Researcher: What surface does this 63-residue minibinder cover on its target, a DUF6968 domain-containing protein from Leptospira?

Target: MKSKYKLGTVIAQREIRIQFGKKKYEITIKIGKPILHPEPDLDWYCPFQILGIATEHVSSKIFISIGFDSVNAIHQALVLAGIFLSSYLRKKHPELKRLNPKDFDLPQAMTLKRIRLEEFLRKFRKKHFTVEWKSSSSNSESWI

Starting binder: MEELMKYRNGAEQDNVRLVLRHIDSFFSAALADASEESRAFWQDVFADSQETVKQQVEEFIAQ

Co-folded model of the target and the binder:
């Protein structure tokens, strides 16, 4: 499947230099501007790219995340970047078997903060106020 | 995916579902373009990525 996505405007970038013995990596993670996906059943997408890990097709590809809004799409892009980068380096360098996204200061796939906030607001909302999350692509089935 | 969904509420399941869907999409695209020499390597990378997500979910549930 050929990528039909472009990186577009780079909104965030991280440069990571890593040395394992004699091997040096100069890695660049680029995050593109999130865009409302043109397909009606998809929400937002955030293009991203990881440079400096290979010379093959994969390292040059533009990948996307999907999120229910632009912030979620960016977060998912960072999660994916961390997972892919850590997996690649672990397979190239088996001595790094404990490497994970936290070592690059990138987020994990799950977050307690959002869940705990929603639980708090549900209890608090019954007494005081309502907070609703919007989805830009949503119809009546999207309740966030 | 089904095993993961029975552990958490909808918001958490949606985030995990999105990550697993993106890994599947990335894996399919990467393998379609992979050279014969690199195919096994990329298969290992993506299997490791899926396991990493599973580990993160398991660690989260164990809290």

Modeller: It covers a patch of strands, helices and loops. Nothing here is measured: all structures and effects on binding are computed predictions. Each mutant is compared with the baseline, the best design so far.

Researcher: Any binding benefit from Trp42Met, in binder helix 3?

Modeller: None, it's a predicted liability, so Trp42 stays. Neither version can be placed reliably on the target, so contacts cannot explain the difference.

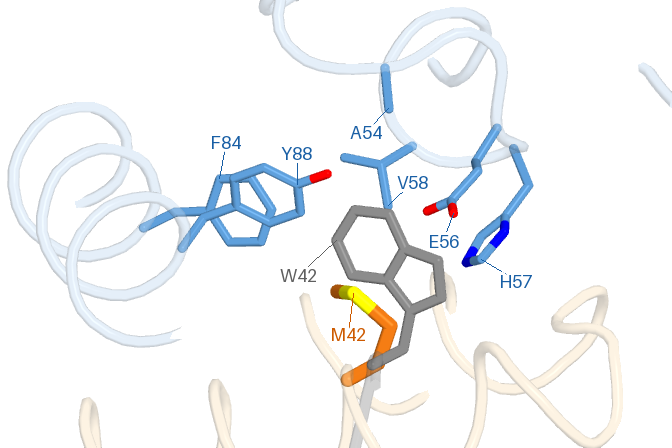
Trp42Met near target His57, Val58, Phe84 and Tyr88, with the old side chain gray, the new one orange and target residues blue. Each close-up shows one of several predicted models, with close polar atoms joined by dashes; the text counts only contacts that most of the models share.

Researcher: How does Ala30Leu, in helix 2, rate?

Modeller: Highly beneficial, most likely, and it becomes the baseline. The binder now has a well-defined predicted position. Leu30 lies against target His57, Val58, Lys61 and Phe63, with a backbone hydrogen bond to His57. Its larger hydrophobic side chain probably fills space that alanine cannot reach.

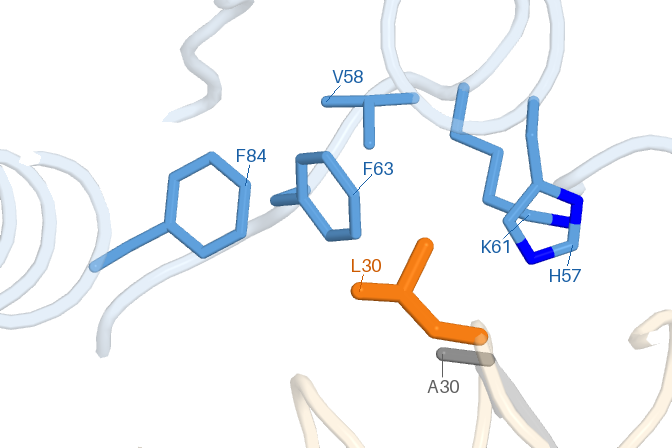
Ala30Leu with target His57, Val58, Lys61 and Phe63.

Researcher: What does Phe60Leu, in helix 3, do to complex formation?

Modeller: It is predicted to disfavour it, so Phe60 stays. Leucine keeps target Met110 and Ile115 but loses Leu112. Elsewhere, binder Asn15 loses its hydrogen bonds and binder Val57 leaves target Met110, suggesting that this end of the interface loosens.

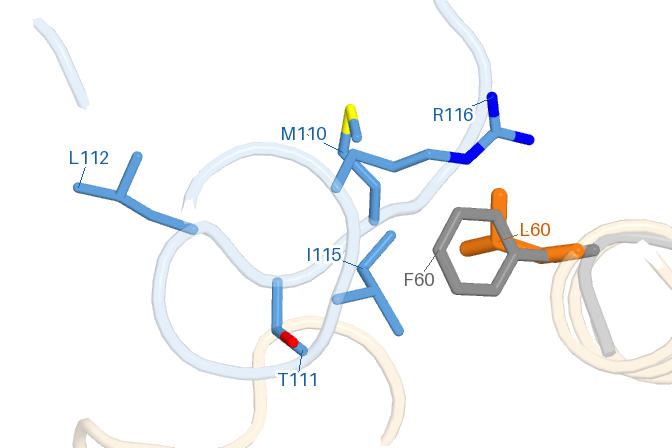
Phe60Leu with target Met110, Leu112 and Ile115.

Researcher: Any benefit from Ser49Tyr with Gln56Lys, both in helix 3?

Modeller: None. The pair is a large predicted liability and is dropped. Ser49 hydrogen-bonds to target Ser87, and Gln56 to the backbone of target Ala109, whereas the mutant has no reliable placement. Bigger side chains may disrupt these polar pairings, but neither substitution can be blamed alone.

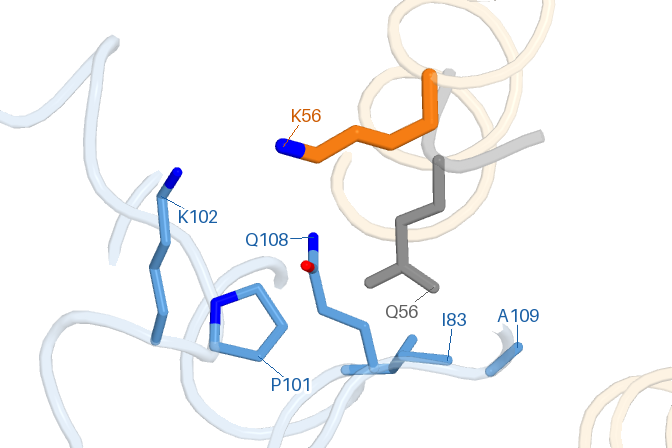
Gln56Lys, laid onto the earlier design's pose, near target Gln108 and Ala109.

Researcher: Rate Asp33Tyr, in the loop after helix 2.

Modeller: Very harmful, most likely, so Asp33 stays. Aspartate forms a salt bridge with target Lys61, which uncharged tyrosine cannot replace. That may be why the mutant's position on the target becomes uncertain.

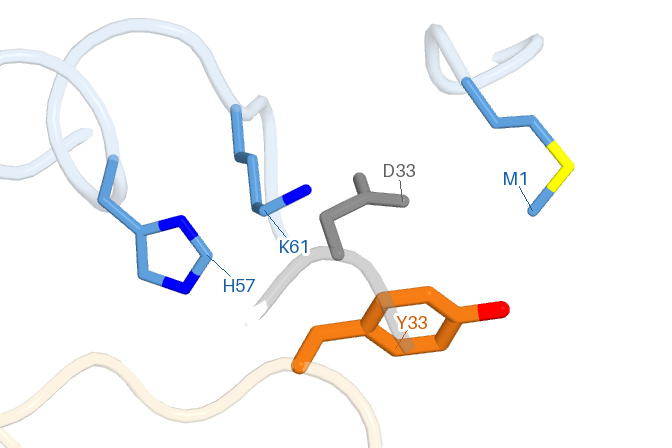
Asp33Tyr, laid onto the earlier design's pose, near target His57 and Lys61.

Researcher: How does Gln56Asn affect complex formation?

Modeller: It is predicted to disfavour it strongly, and Gln56 stays. Glutamine rests on target Gln108 and bonds to the Ala109 backbone, while asparagine meets target Thr111 instead. The binder shifts, and its Glu12 and Val16 leave target Met110. The same amide, one carbon shorter, apparently lacks the reach.

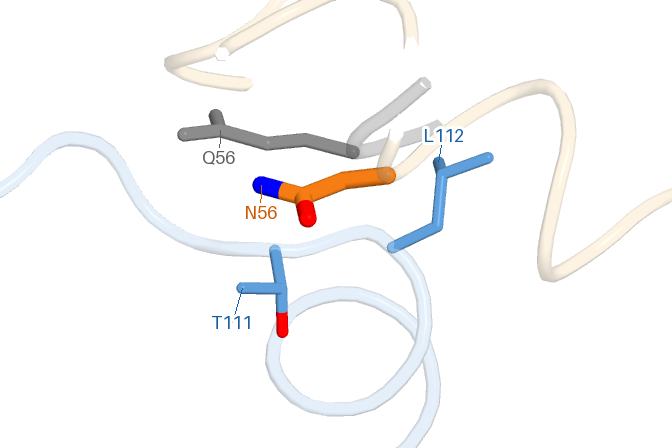
Gln56Asn near target Thr111 and Leu112, with the old binder laid onto the new pose.

Researcher: Any benefit from His22Asn with Ser25Ile, in helix 2?

Modeller: Yes, a predicted benefit, and both join the baseline. Asn22 packs less against target Gln76 but preserves histidine's hydrogen bonds to it and to the target's Ile66 backbone. Ile25 reaches target Ile64, where serine has no lasting contact. Binder Ala29 and Val45 also gain target Phe63 and Phe84, respectively. Added hydrophobic packing plausibly helps, though the credit cannot be divided.

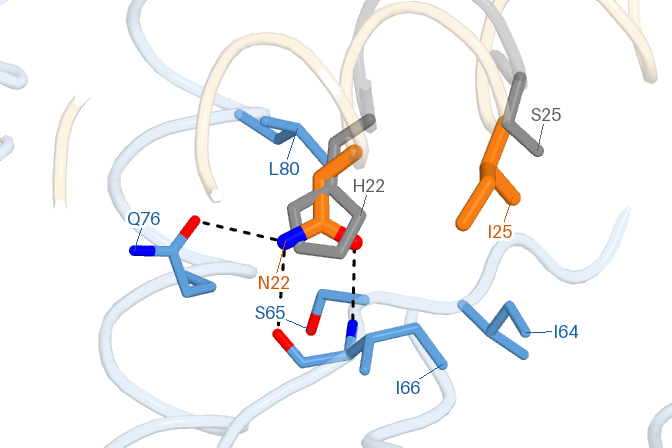
His22Asn and Ser25Ile with target Ile64, Ile66 and Gln76.

Researcher: How do Glu12Trp, in helix 2, and Phe60Val rate together?

Modeller: Neutral, most likely, so the baseline stands. Both positions keep target Met110 and Ile115. Trp12 adds a backbone hydrogen bond to target Glu118, and Val60 adds target Thr111 and Leu112, while binder Leu30 loses its hydrogen bond. Gains and losses may cancel.

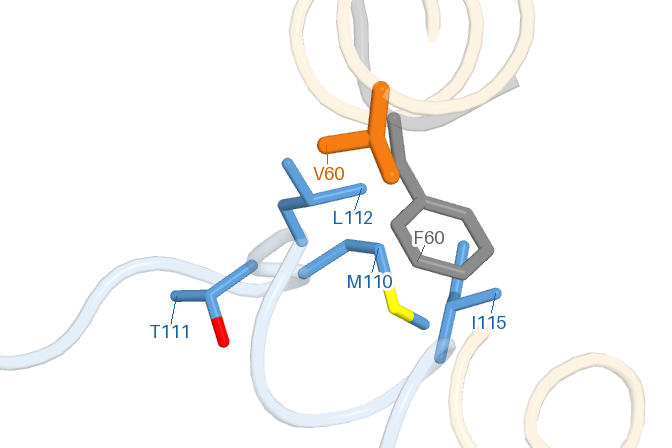
Phe60Val near target Met110, Thr111, Leu112 and Ile115, with the old binder laid onto the new pose.

Researcher: Predict the outcome of Asn15Glu with Ile23Leu, in helix 2.

Modeller: Complex formation is predicted to be about unchanged, and neither is kept. Position 15 trades hydrogen bonds to target Gln76 and Ala109 for packing against Met110. Leu23 retains target Leu80 but loses Ile83. Those lost contacts seem dispensable in this combination.

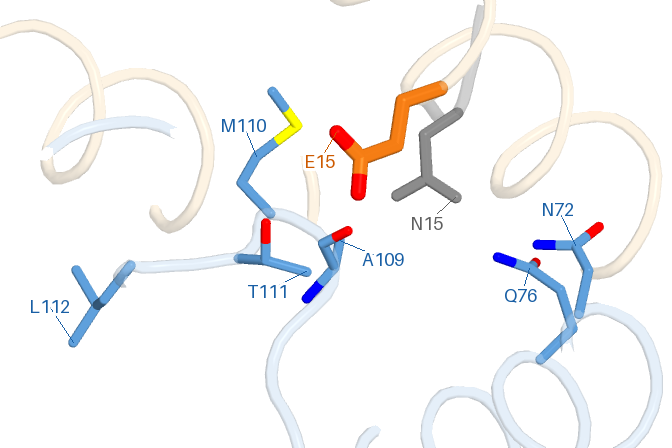
Asn15Glu with target Gln76, Ala109 and Met110.

Researcher: Any benefit from Phe41Tyr, in helix 3?

Modeller: None, it's a predicted liability, and Phe41 stays. Phenylalanine sits against target Tyr88, Lys91 and Lys92, and tyrosine loses Lys92. The added hydroxyl may suit the lysines' hydrocarbon stems poorly.

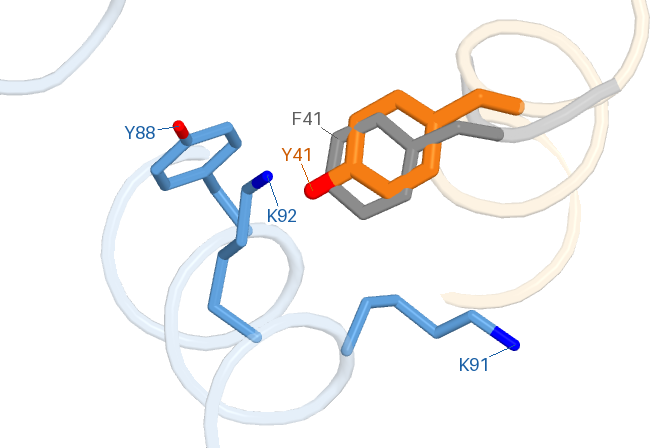
Phe41Tyr with target Tyr88, Lys91 and Lys92.

Researcher: Rate Ala29Gln, in helix 2.

Modeller: Neutral, most likely, so Ala29 stays. Glutamine keeps target Phe63 and adds a hydrogen bond to the Ile62 backbone, while binder Phe60 loses target Ile115. The new bond may merely replace one to water.

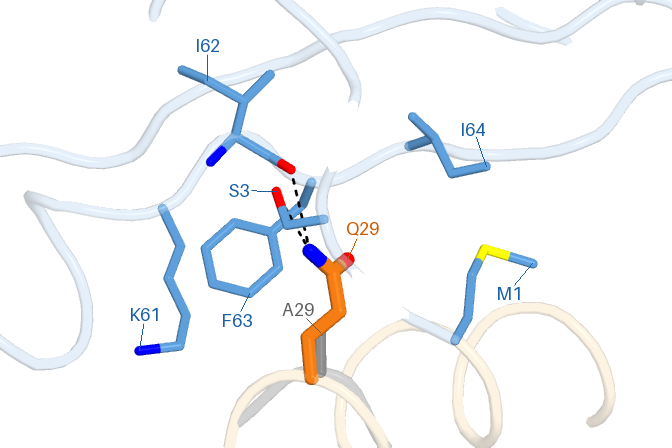
Ala29Gln with target Ile62 and Phe63.

Researcher: What does Gly10Asp, in helix 2, do to complex formation?

Modeller: It is predicted to leave it essentially unaffected, and is not carried forward. Neither residue makes lasting contact with the target.

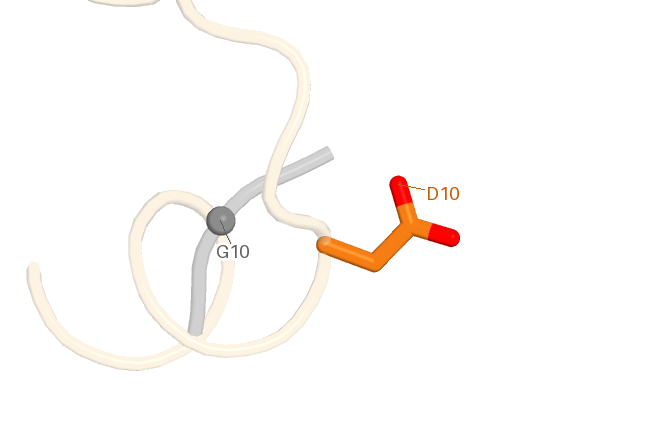
Gly10Asp, with the old binder laid onto the new pose and no target residue close enough to draw.

Researcher: Any benefit from Phe26Ile, in helix 2?

Modeller: None. Predicted binding weakens, so Phe26 stays. Its ring spans target Phe48, Ile50, Phe63, Leu80 and Phe84, whereas isoleucine misses Ile50 and Phe84. Binder Asp44 also loses a salt bridge to target Lys91. The smaller side chain probably underfills this hydrophobic pocket.

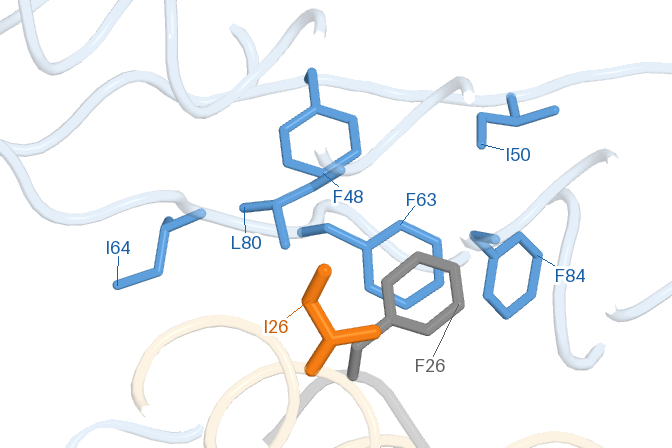
Phe26Ile with target Phe48, Ile50, Phe63, Leu80 and Phe84.

Researcher: How does Asn22Val rate?

Modeller: Very harmful, most likely, so Asn22 stays. Valine still touches target Ile66 and Leu80, but the hydrogen bonds to Ile66 and Gln76 disappear and the binder shifts. Histidine and asparagine both supply those bonds, which suggests that a polar side chain here positions the helix.

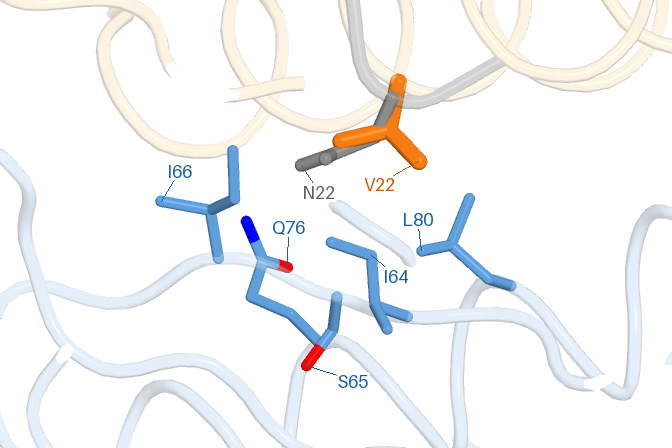
Asn22Val with target Ile66, Gln76 and Leu80.

Researcher: Predict the outcome of Gly10Gln with Ser49Gln.

Modeller: Complex formation is predicted to be strongly disfavoured, and both are dropped. Position 10 remains off the interface. Gln49 exchanges serine's hydrogen bonds to target Ser87 for contact with Ile83, and binder Ile23, Phe26 and Phe27 each lose packing. Crowding at position 49 would also fit the Ser49Tyr mutant, although neither mutant isolates it.

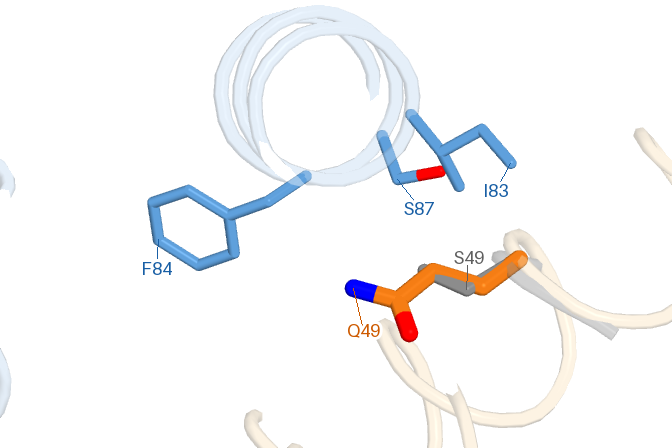
Ser49Gln with target Ile83, Phe84 and Ser87.

Researcher: Any benefit from Ile23Tyr?

Modeller: None, it's a large predicted liability, and Ile23 stays. Isoleucine nestles against target Leu80 and Ile83, while tyrosine only grazes Leu80. Binder Leu18 gains contacts, but binder Glu12, Asn15 and Val19 lose some. The leucine-containing mutant loses target Ile83 without evident cost, so tyrosine's bulk or polarity is the likelier problem.

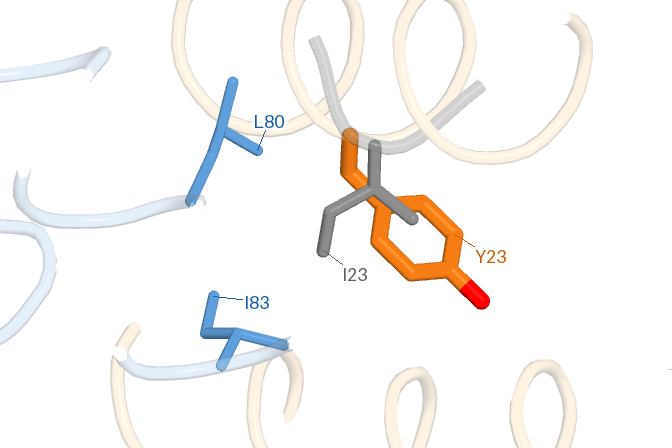
Ile23Tyr with target Leu80 and Ile83.

Researcher: Rate Arg8Leu, in the loop before helix 2.

Modeller: Highly beneficial, most likely, and it joins the baseline. Arginine has no stable target contact, leucine just brushes target Met110, and binder Phe60 moves from target Ile115 to Lys113. These small changes do not explain so large a predicted gain.

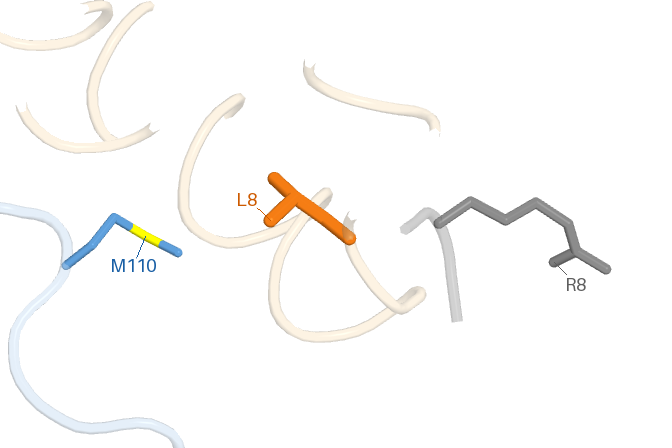
Arg8Leu near target Met110, with the old binder laid onto the new pose.

Researcher: What about complex formation with Leu8Phe plus Asp48Asn, the latter in helix 3?

Modeller: It is predicted to be disfavoured, so neither is kept. Phe8 sits more fully against target Met110. Asn48 still bonds to target Ser87, but loses aspartate's salt bridge to Arg90 and packing against Lys91. Binder Phe26, Leu30 and Phe60 also lose contacts. The missing charge may matter, though the substitutions cannot be separated.

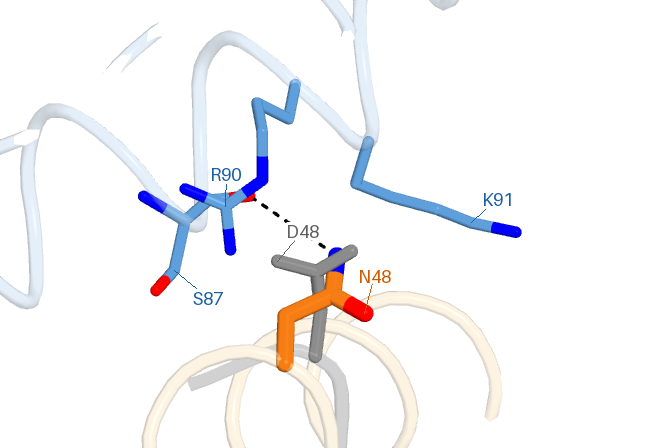
Asp48Asn with target Ser87, Arg90 and Lys91.

Researcher: Which design ranks best overall?

Modeller: The one carrying Arg8Leu, His22Asn, Ser25Ile and Ala30Leu, predicted to bind far better than the start, with a confidently modelled interface.

Its sequence: MEELMKYLNGAEQDNVRLVLRNIDIFFSALLADASEESRAFWQDVFADSQETVKQQVEEFIAQ

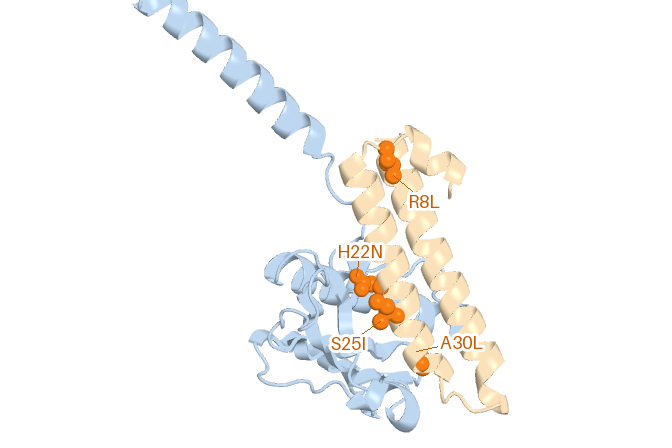
The final complex, with the target pale blue, the binder pale orange and side chains that differ from the start as orange spheres.

Researcher: So what does this target want from a binder?

Modeller: The predictions favour a hydrophobic centre on binder helices 2 and 3. That means aromatic Phe26 between the target's strands and helix, Leu30 against target Val58 and Phe63, and an aliphatic residue at binder position 23. Binder Phe41 and Trp42 both meet target Tyr88, and binder Ile25 may help by covering target Ile64.

Around that centre, they favour polar groups of suitable length and charge: binder Asn22 for target Ile66 and Gln76, binder Gln56 for the target's Ala109 backbone, and binder Asp33 for target Lys61. Paired substitutions suggest keeping binder Asp48 acidic and Ser49 small. Leucine is preferred to arginine at binder position 8, for unclear reasons.

On the binder, the predictions argue against shrinking Phe26, Trp42 or Gln56, putting leucine at 60, removing the hydrogen-bonding group at 22, or placing tyrosine at 23, 33 or 41.